Designing a minibinder against a Fodinicurvata death-on-curing toxin

The target is a death-on-curing family toxin from a type II toxin-antitoxin system of Fodinicurvata, possibly a single domain of it.

Target sequence: MSVNSYVWPHPQAVVDRLARFMEDHDEKLVVTSPDDLSAGFERARTYADYDPQATAALLSALVFEGIVTRHALLDGNKRLAWLAAMTFLVMNGIYLDAPEEDAYEAGMSVIRHETTVADLASFIERYSRPLVE

Starting binder sequence: VNLRRLRSAKGFANADADDGGEYSAAYRRSFRRGSAEMVLRYPIDELPDPELRERYRRVLARLRELLAAER

Computed backbone of the complex, before any changes:
Amino acid sequence: MSVNSYVWPHPQAVVDRLARFMEDHDEKLVVTSPDDLSAGFERARTYADYDPQATAALLSALVFEGIVTRHALLDGNKRLAWLAAMTFLVMNGIYLDAPEEDAYEAGMSVIRHETTVADLASFIERYSRPLVE
Amino acid sequence: VNLRRLRSAKGFANADADDGGEYSAAYRRSFRRGSAEMVLRYPIDELPDPELRERYRRVLARLRELLAAER
């Protein structure tokens, strides 16, 4: 398999960062399904094993969709999904430079089943900037 | 009633709750930027590969510069 060398964030590191953010705003992150949490993070990684041509934009969109659809948290699933997708992009040298309201709506559209993960990937591709050369 | 179907309905309602609460308002106004700032706190020192740690140090330094310029 021609393997791209994408780097994958450790799920617990991402969850801990969100938990800290929520705690700072008087909210508690509660995992209601650890198995669904693991499965949500694995969706994109499993896809990358089967498709060596997958772009970072597609993989980050699959990270988002995998997490938000599994609903492993009591609250904060959207925030976790986006934080994980952004972490993946940045670890692979990519910054999503999109207008705030457009980024929020792109994620919400997928959640509401108004757009697809492919549409989200296109949005991410459009607004991605390299952090390094 | 199918428990999996009920869980899906609760998941959909949970997404709405994330969207509508006052405790998420600041995050919504800074959705992308807030996520990026949390990424700056990713624990790169826990990565086992020295080359990977150095690469991410450079990546995070550049991200910090971009976020500062947006202010």

All structures and binding effects described here are computed predictions, which only experiments could confirm.

1. What happens when the starting binder, our first reference, takes F31Q and L63M? F31 in helix 1 rests against target W82, A103 and Y104, while L63 in helix 2 meets target V90, Y95 and L131. The mutant is predicted to bind worse, so the reference stays. It cannot be placed reliably on the target, leaving its contacts unknown. Replacing a ring with a polar amide among aromatic neighbours may be costly, but L63M could also contribute.

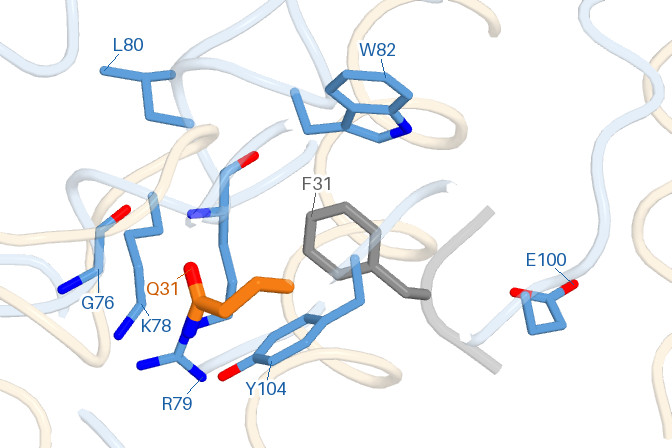
F31Q overlaid on the earlier pose near target W82 and Y104, with the old side chain gray, the new one orange and target residues blue. Dashes in these pictures mark polar contacts in a single prediction; the description keeps to bonds found in a majority of the models.

2. How does F31W fare together with R41D? F31 lies against target W82, A103 and Y104, and R41, further along helix 1, grazes target R17. This mutant comes out ahead in the prediction and becomes the reference. W31 keeps those neighbours and adds target K78, R79 and M108, while D41 only brushes target R17 and R20. The larger ring probably covers this patch more fully, though the charge reversal near two arginines may help too.

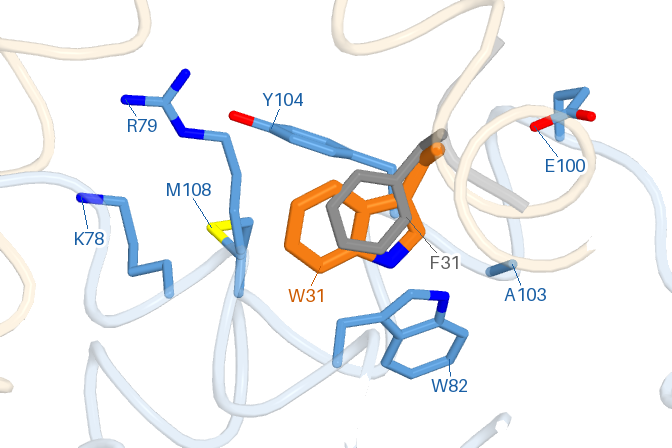
F31W among target K78, R79, W82, A103, Y104 and M108.

3. What does Y56I do in helix 2? In the reference, the tyrosine leans on target M91. The mutant is far superior by the score and is carried forward. I56 touches the same methionine, so the contacts alone do not explain the gain. A compact, branched hydrophobic side chain may fit here more comfortably than a long aromatic one.

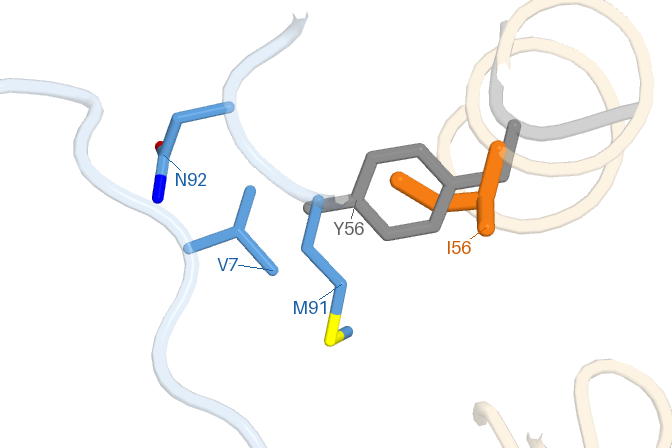
Y56I beside target V7, M91 and N92.

4. What comes of enlarging two helix 1 residues with A36L and V39I? A36 just reaches target Y95, and V39 sits against target T87 and V90. The mutant is predicted to bind better and becomes the reference. I39 adds target L83 and M86, while L36 lightly touches target M86, V90 and L96. Fuller coverage of this hydrophobic surface is a plausible reason, although the two mutations cannot be credited separately.

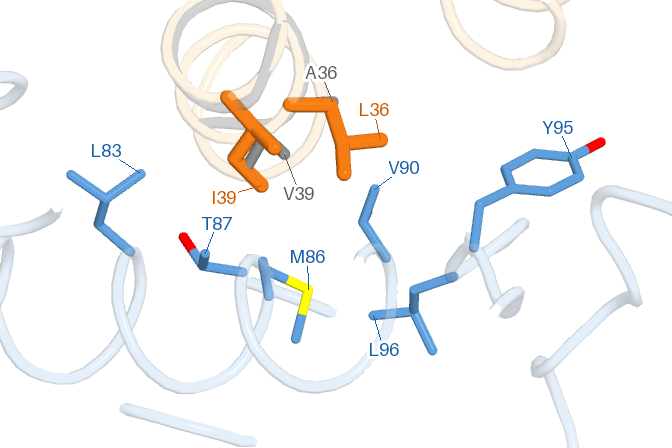
V39I and A36L with target L83, M86, T87, V90, Y95 and L96.

5. How do S35G and L52W affect the design? S35 in helix 1 hydrogen-bonds to target W82 and touches target L83; L52 in helix 2 meets target V7. The mutant comes out far behind in the prediction and is dropped. G35 loses the hydrogen bond, binder I39 leaves target L83, and W52 finds no new partner. Glycine may leave a gap and loosen the helix, though the bulky tryptophan could share the blame.

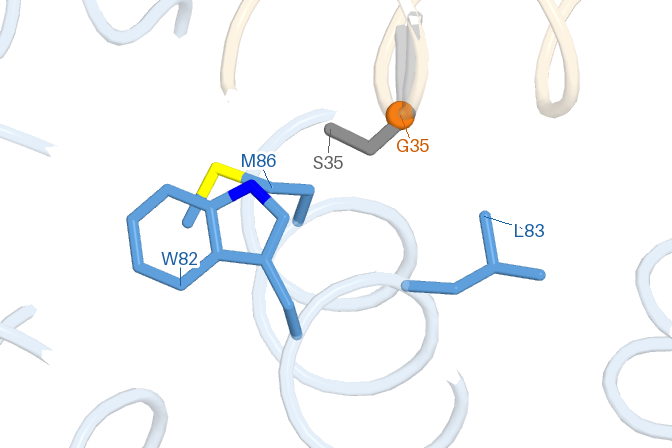
S35G next to target W82, L83 and M86.

6. What follows from A9L with R32H? Binder loop residue A9 has no lasting target contact. R32 in helix 1 forms a salt bridge with target E100 and hydrogen-bonds to the target backbone at L96 and A98. The prediction is about level, and the reference is kept. L9 remains unengaged. H32 retains the bond to target L96, gains one to target W82 and meets target M86 and A103, which may offset the lost salt bridge.

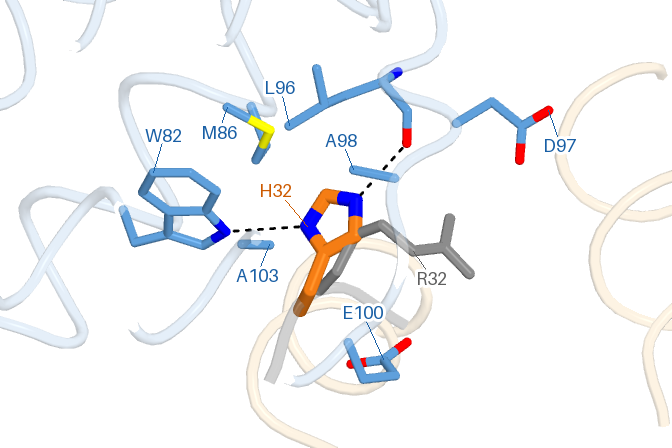
R32H among target W82, M86, L96, A98, E100 and A103.

7. What if W31F and Y42F put phenylalanine at two sites? W31 spans target R79, W82, A103, Y104 and M108. Y42, in the loop between the binder helices, touches target P9, A13, T87 and M91 and hydrogen-bonds to the backbone of target H10. The mutant is inferior by the score and is set aside. The F31 ring retains only target W82, and F42 loses the hydrogen bond. Either the smaller ring or the missing hydroxyl could account for the decline.

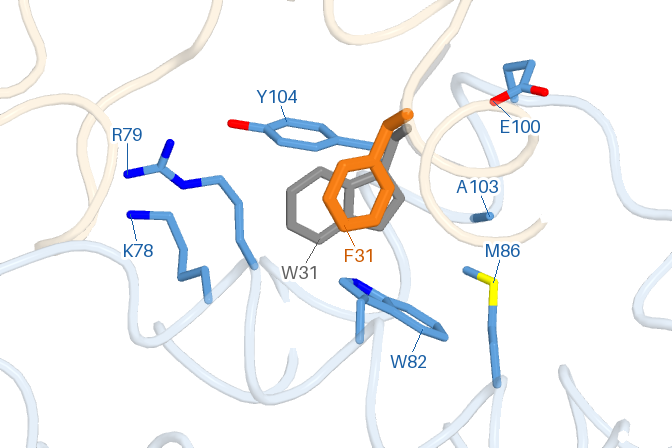
W31F with target R79, W82, E100, A103 and Y104.

8. What does R32H do alone? The arginine engages target L96, A98 and E100. The mutant is predicted to bind about as well as the reference, which stays. H32 again hydrogen-bonds to target W82 and the backbone of target L96, while binder S35 gives up its own bond to that tryptophan. Histidine seems to trade one polar network for a comparable one, suggesting that the salt bridge is replaceable.

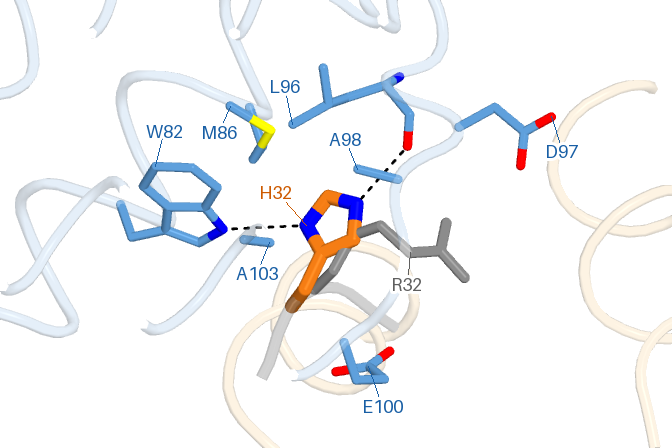
R32H near target W82, M86, L96 and E100.

9. How does Y42F perform alongside I56F? Y42 bonds to the backbone of target H10 and touches target P9, A13, T87 and M91; I56 shares that methionine. The mutant comes out behind in the prediction and is not kept. F42 loses target P9, H10 and M91 and picks up target V14 and R17, while F56 still meets target M91. The missing hydroxyl is again a suspect, but so is the return of a ring to position 56.

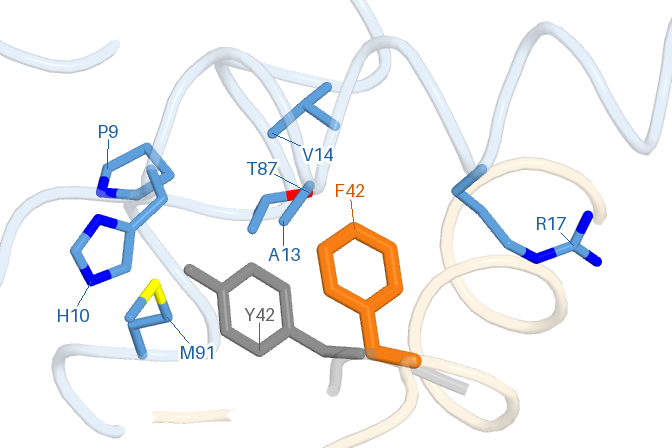
Y42F among target P9, H10, A13, V14, R17, T87 and M91.

10. Does removing a charge with D16N matter? D16 lies in a binder loop and has no consistent partner on the target. The mutant is roughly equal by the score, leaving the reference in place. N16 only skims target E27 and R79, so this position probably sits too far toward the edge for the change to count.

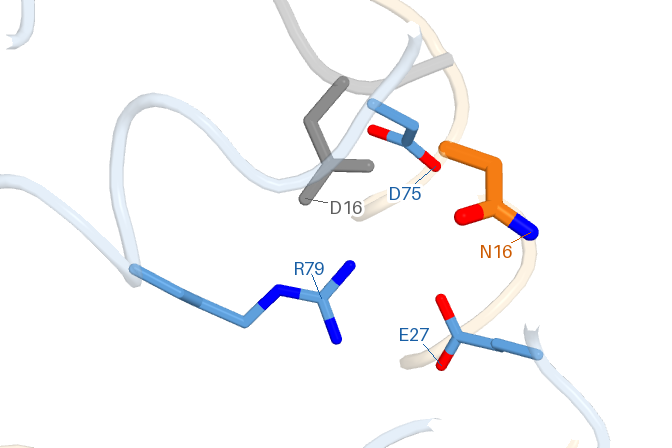
D16N near target E27, D75 and R79, with the earlier binder overlaid on the new pose.

11. What is the effect of L63I, which moves a side-chain branch? L63 in helix 2 rests on target V90 and L131. The mutant is predicted to bind worse, and leucine stays. I63 keeps both partners, but binder R62 loses its hydrogen bond to target L131, as does binder S35 to target W82. Branching closer to the backbone may subtly change how the helices settle.

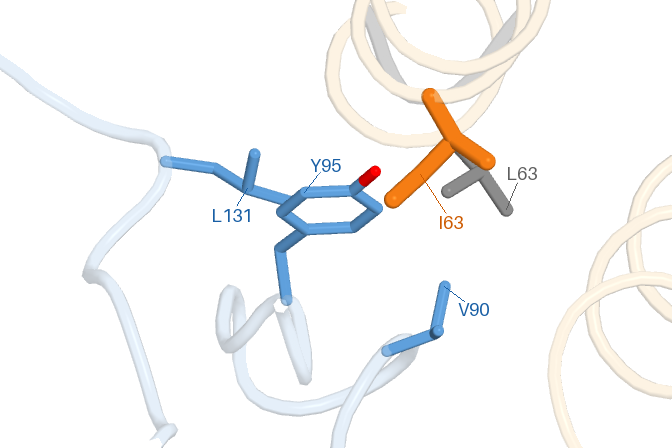
L63I beside target V90, Y95 and L131.

12. What about R62N, one residue away? R62 lies against target L131 and hydrogen-bonds to its backbone. The prediction is essentially unchanged, and so is the reference. N62 preserves the hydrogen bond without the packing, which suggests that arginine's length and charge add little here.

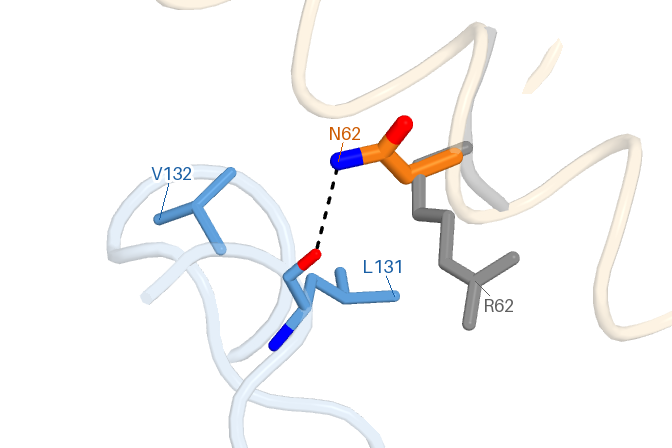
R62N with target L131 and V132.

13. How does the interface respond to R32Y? R32 holds the target backbone at L96 and A98 and pairs with target E100. The mutant is inferior by the score and is discarded. Y32 touches target E100 and bonds to target Y95, but the earlier polar links vanish. Binder W31 also leaves target Y104 and M108 for target L18 and F21. Unlike histidine, tyrosine may be too bulky to bond to this stretch of backbone.

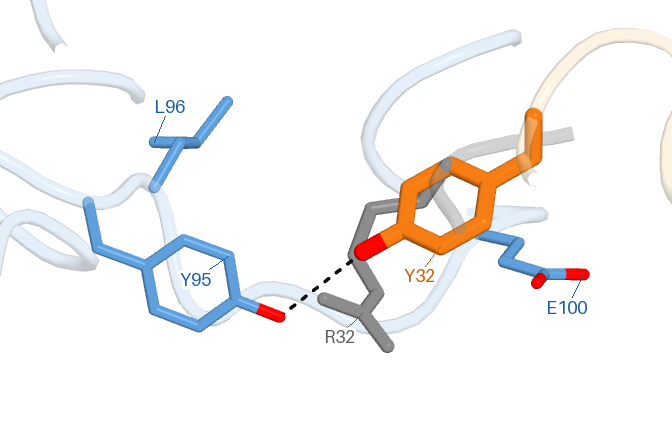
R32Y near target Y95, L96 and E100, with the earlier binder superimposed on the new pose.

14. What happens when W31F and M38V shrink two helix 1 side chains? W31 covers the target patch around W82 and Y104, and M38 touches target F21 and L83. The mutant is predicted to bind far worse, so the reference stands. The binder shifts: F31 now meets target F21 and R79, V38 meets target R17 and L83, and binder R32 loses its bonds to target L96 and A98. Together, the smaller residues probably fail to hold the helix in place.

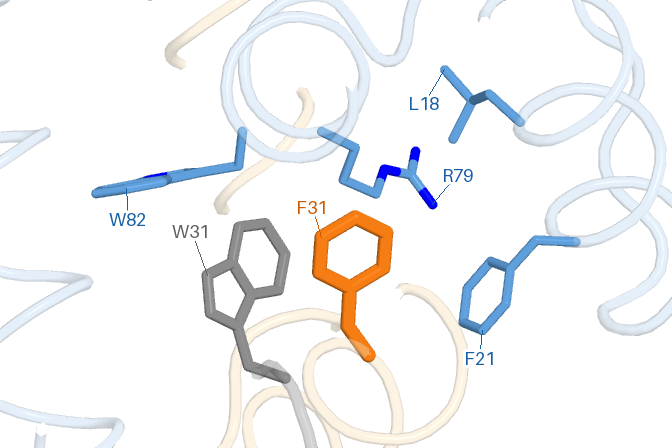
W31F near target L18, F21, R79 and W82, with the earlier binder overlaid on the new pose.

15. Where do A13L and I56F leave the design? The binder's A13 is a loop residue without a stable contact, and I56 touches target M91. The mutant comes out behind in the prediction and is dropped. In an altered pose, L13 reaches target F21 and R79, and F56 adds target V90. Extra contacts need not mean a better fit. The result agrees with a preference for isoleucine over rings at 56, although A13L may also be responsible.

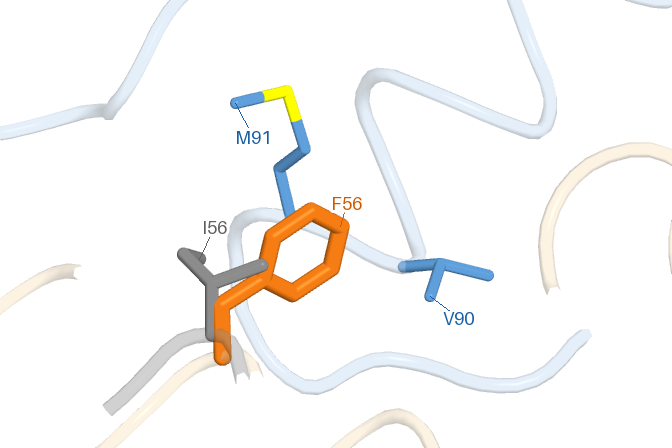
I56F beside target V90 and M91.

16. What does trimming a side chain with R32A do? The arginine links to target L96, A98 and E100. The mutant is inferior by the score, and arginine is retained. A32 merely touches target E100, the binder moves, and binder W31 and R33 lose their backbone hydrogen bonds to that glutamate. Taken with histidine and tyrosine, this suggests that position 32 needs a side chain able to bond to the target backbone at L96.

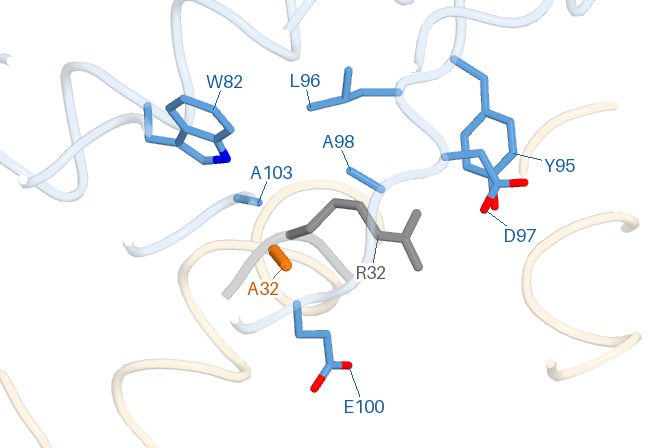
R32A among target W82, Y95, L96, A98 and E100.

17. How do A17L and R33F fare together? Binder loop residue A17 makes no regular contact, while R33 in helix 1 hydrogen-bonds through its backbone to target E100. The mutant comes out far behind in the prediction and is not adopted. L17 finds no steady partner. F33 lies against target E100, but the backbone bonds to it from binder positions 31 and 33 disappear. The ring may disturb this polar anchor, though an effect of A17L cannot be excluded.

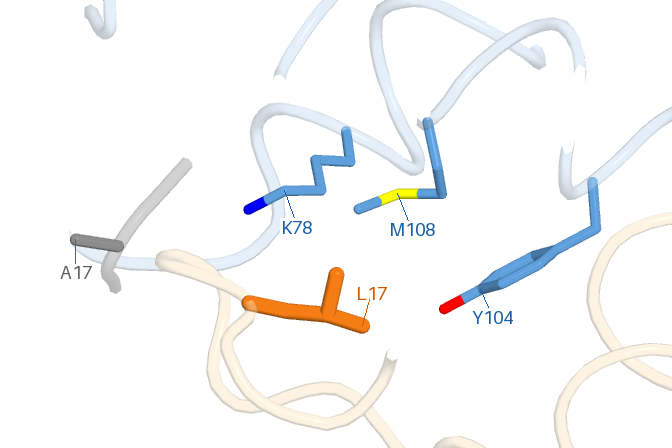
A17L with target K78, Y104 and M108, the earlier binder superimposed on the new pose.

18. What does P43F do between the helices? The proline sits against target A13. The mutant is predicted to bind far worse, and the reference remains. The binder repositions, with F43 on target V90 and M91 and binder W31 parted from target W82 and E100. Proline probably shapes the connecting loop in a way that a bulky residue with a freer backbone cannot.

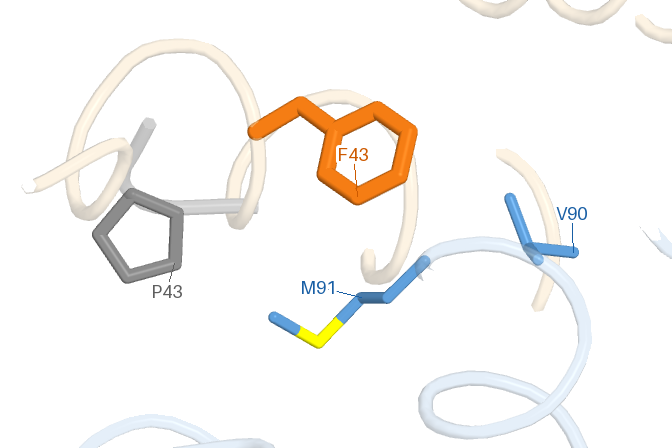
P43F near target V90 and M91, with the earlier binder overlaid on the new pose.

19. What results from lengthening an acidic side chain with D18E? Binder loop residue D18 hydrogen-bonds to target N77 and lies against the similarly charged target D75. The mutant is about even by the score and is not carried forward. E18 touches target D75, G76 and N77 and bonds to the backbone of the last. The like charges remain close, which may limit any benefit from the added reach.

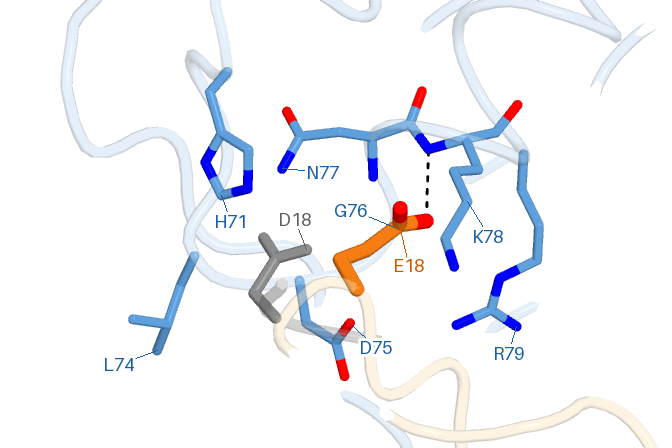
D18E beside target D75, G76, N77 and K78.

The best design overall is mutant 4, which carries F31W, A36L, V39I, R41D and Y56I and is predicted to bind far better than the start.

Final binder sequence: VNLRRLRSAKGFANADADDGGEYSAAYRRSWRRGSLEMILDYPIDELPDPELRERIRRVLARLRELLAAER

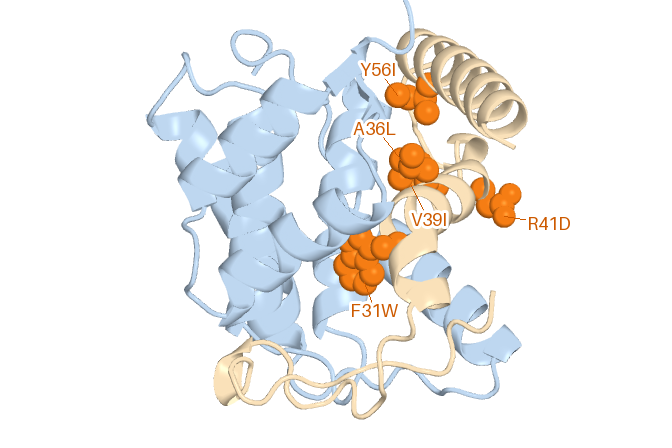
The final complex, with the target pale blue, the binder pale orange and side chains that differ from the start as orange spheres.

Against this target, the predictions favor a binder whose first helix combines hydrophobic coverage with a polar anchor. Tryptophan at 31 spans the target patch around W82 and Y104. Methionine at 38 and isoleucine at 39, with leucine nearby at 36, cover target F21 and the target helix from L83 to V90. Serine at 35 bonds to target W82. Position 32 suits arginine or histidine, both of which bond to the backbone of target L96, while the binder backbone around it engages target E100.

Beyond that helix, the predictions favor tyrosine at 42, proline at 43 and leucine at 63. Isoleucine at 56, against target M91, gives the clearest gain from a single mutation. Binder positions 9, 16, 18 and 62 tolerate the substitutions tried.

The predictions argue against tyrosine or alanine at 32, phenylalanine at 43, tyrosine at 56 and isoleucine at 63. Smaller residues at 31 or 38, glycine at 35, tryptophan at 52 and phenylalanine at 33, 42 or 56 also look unfavorable, with less certainty because each appears only alongside another mutation.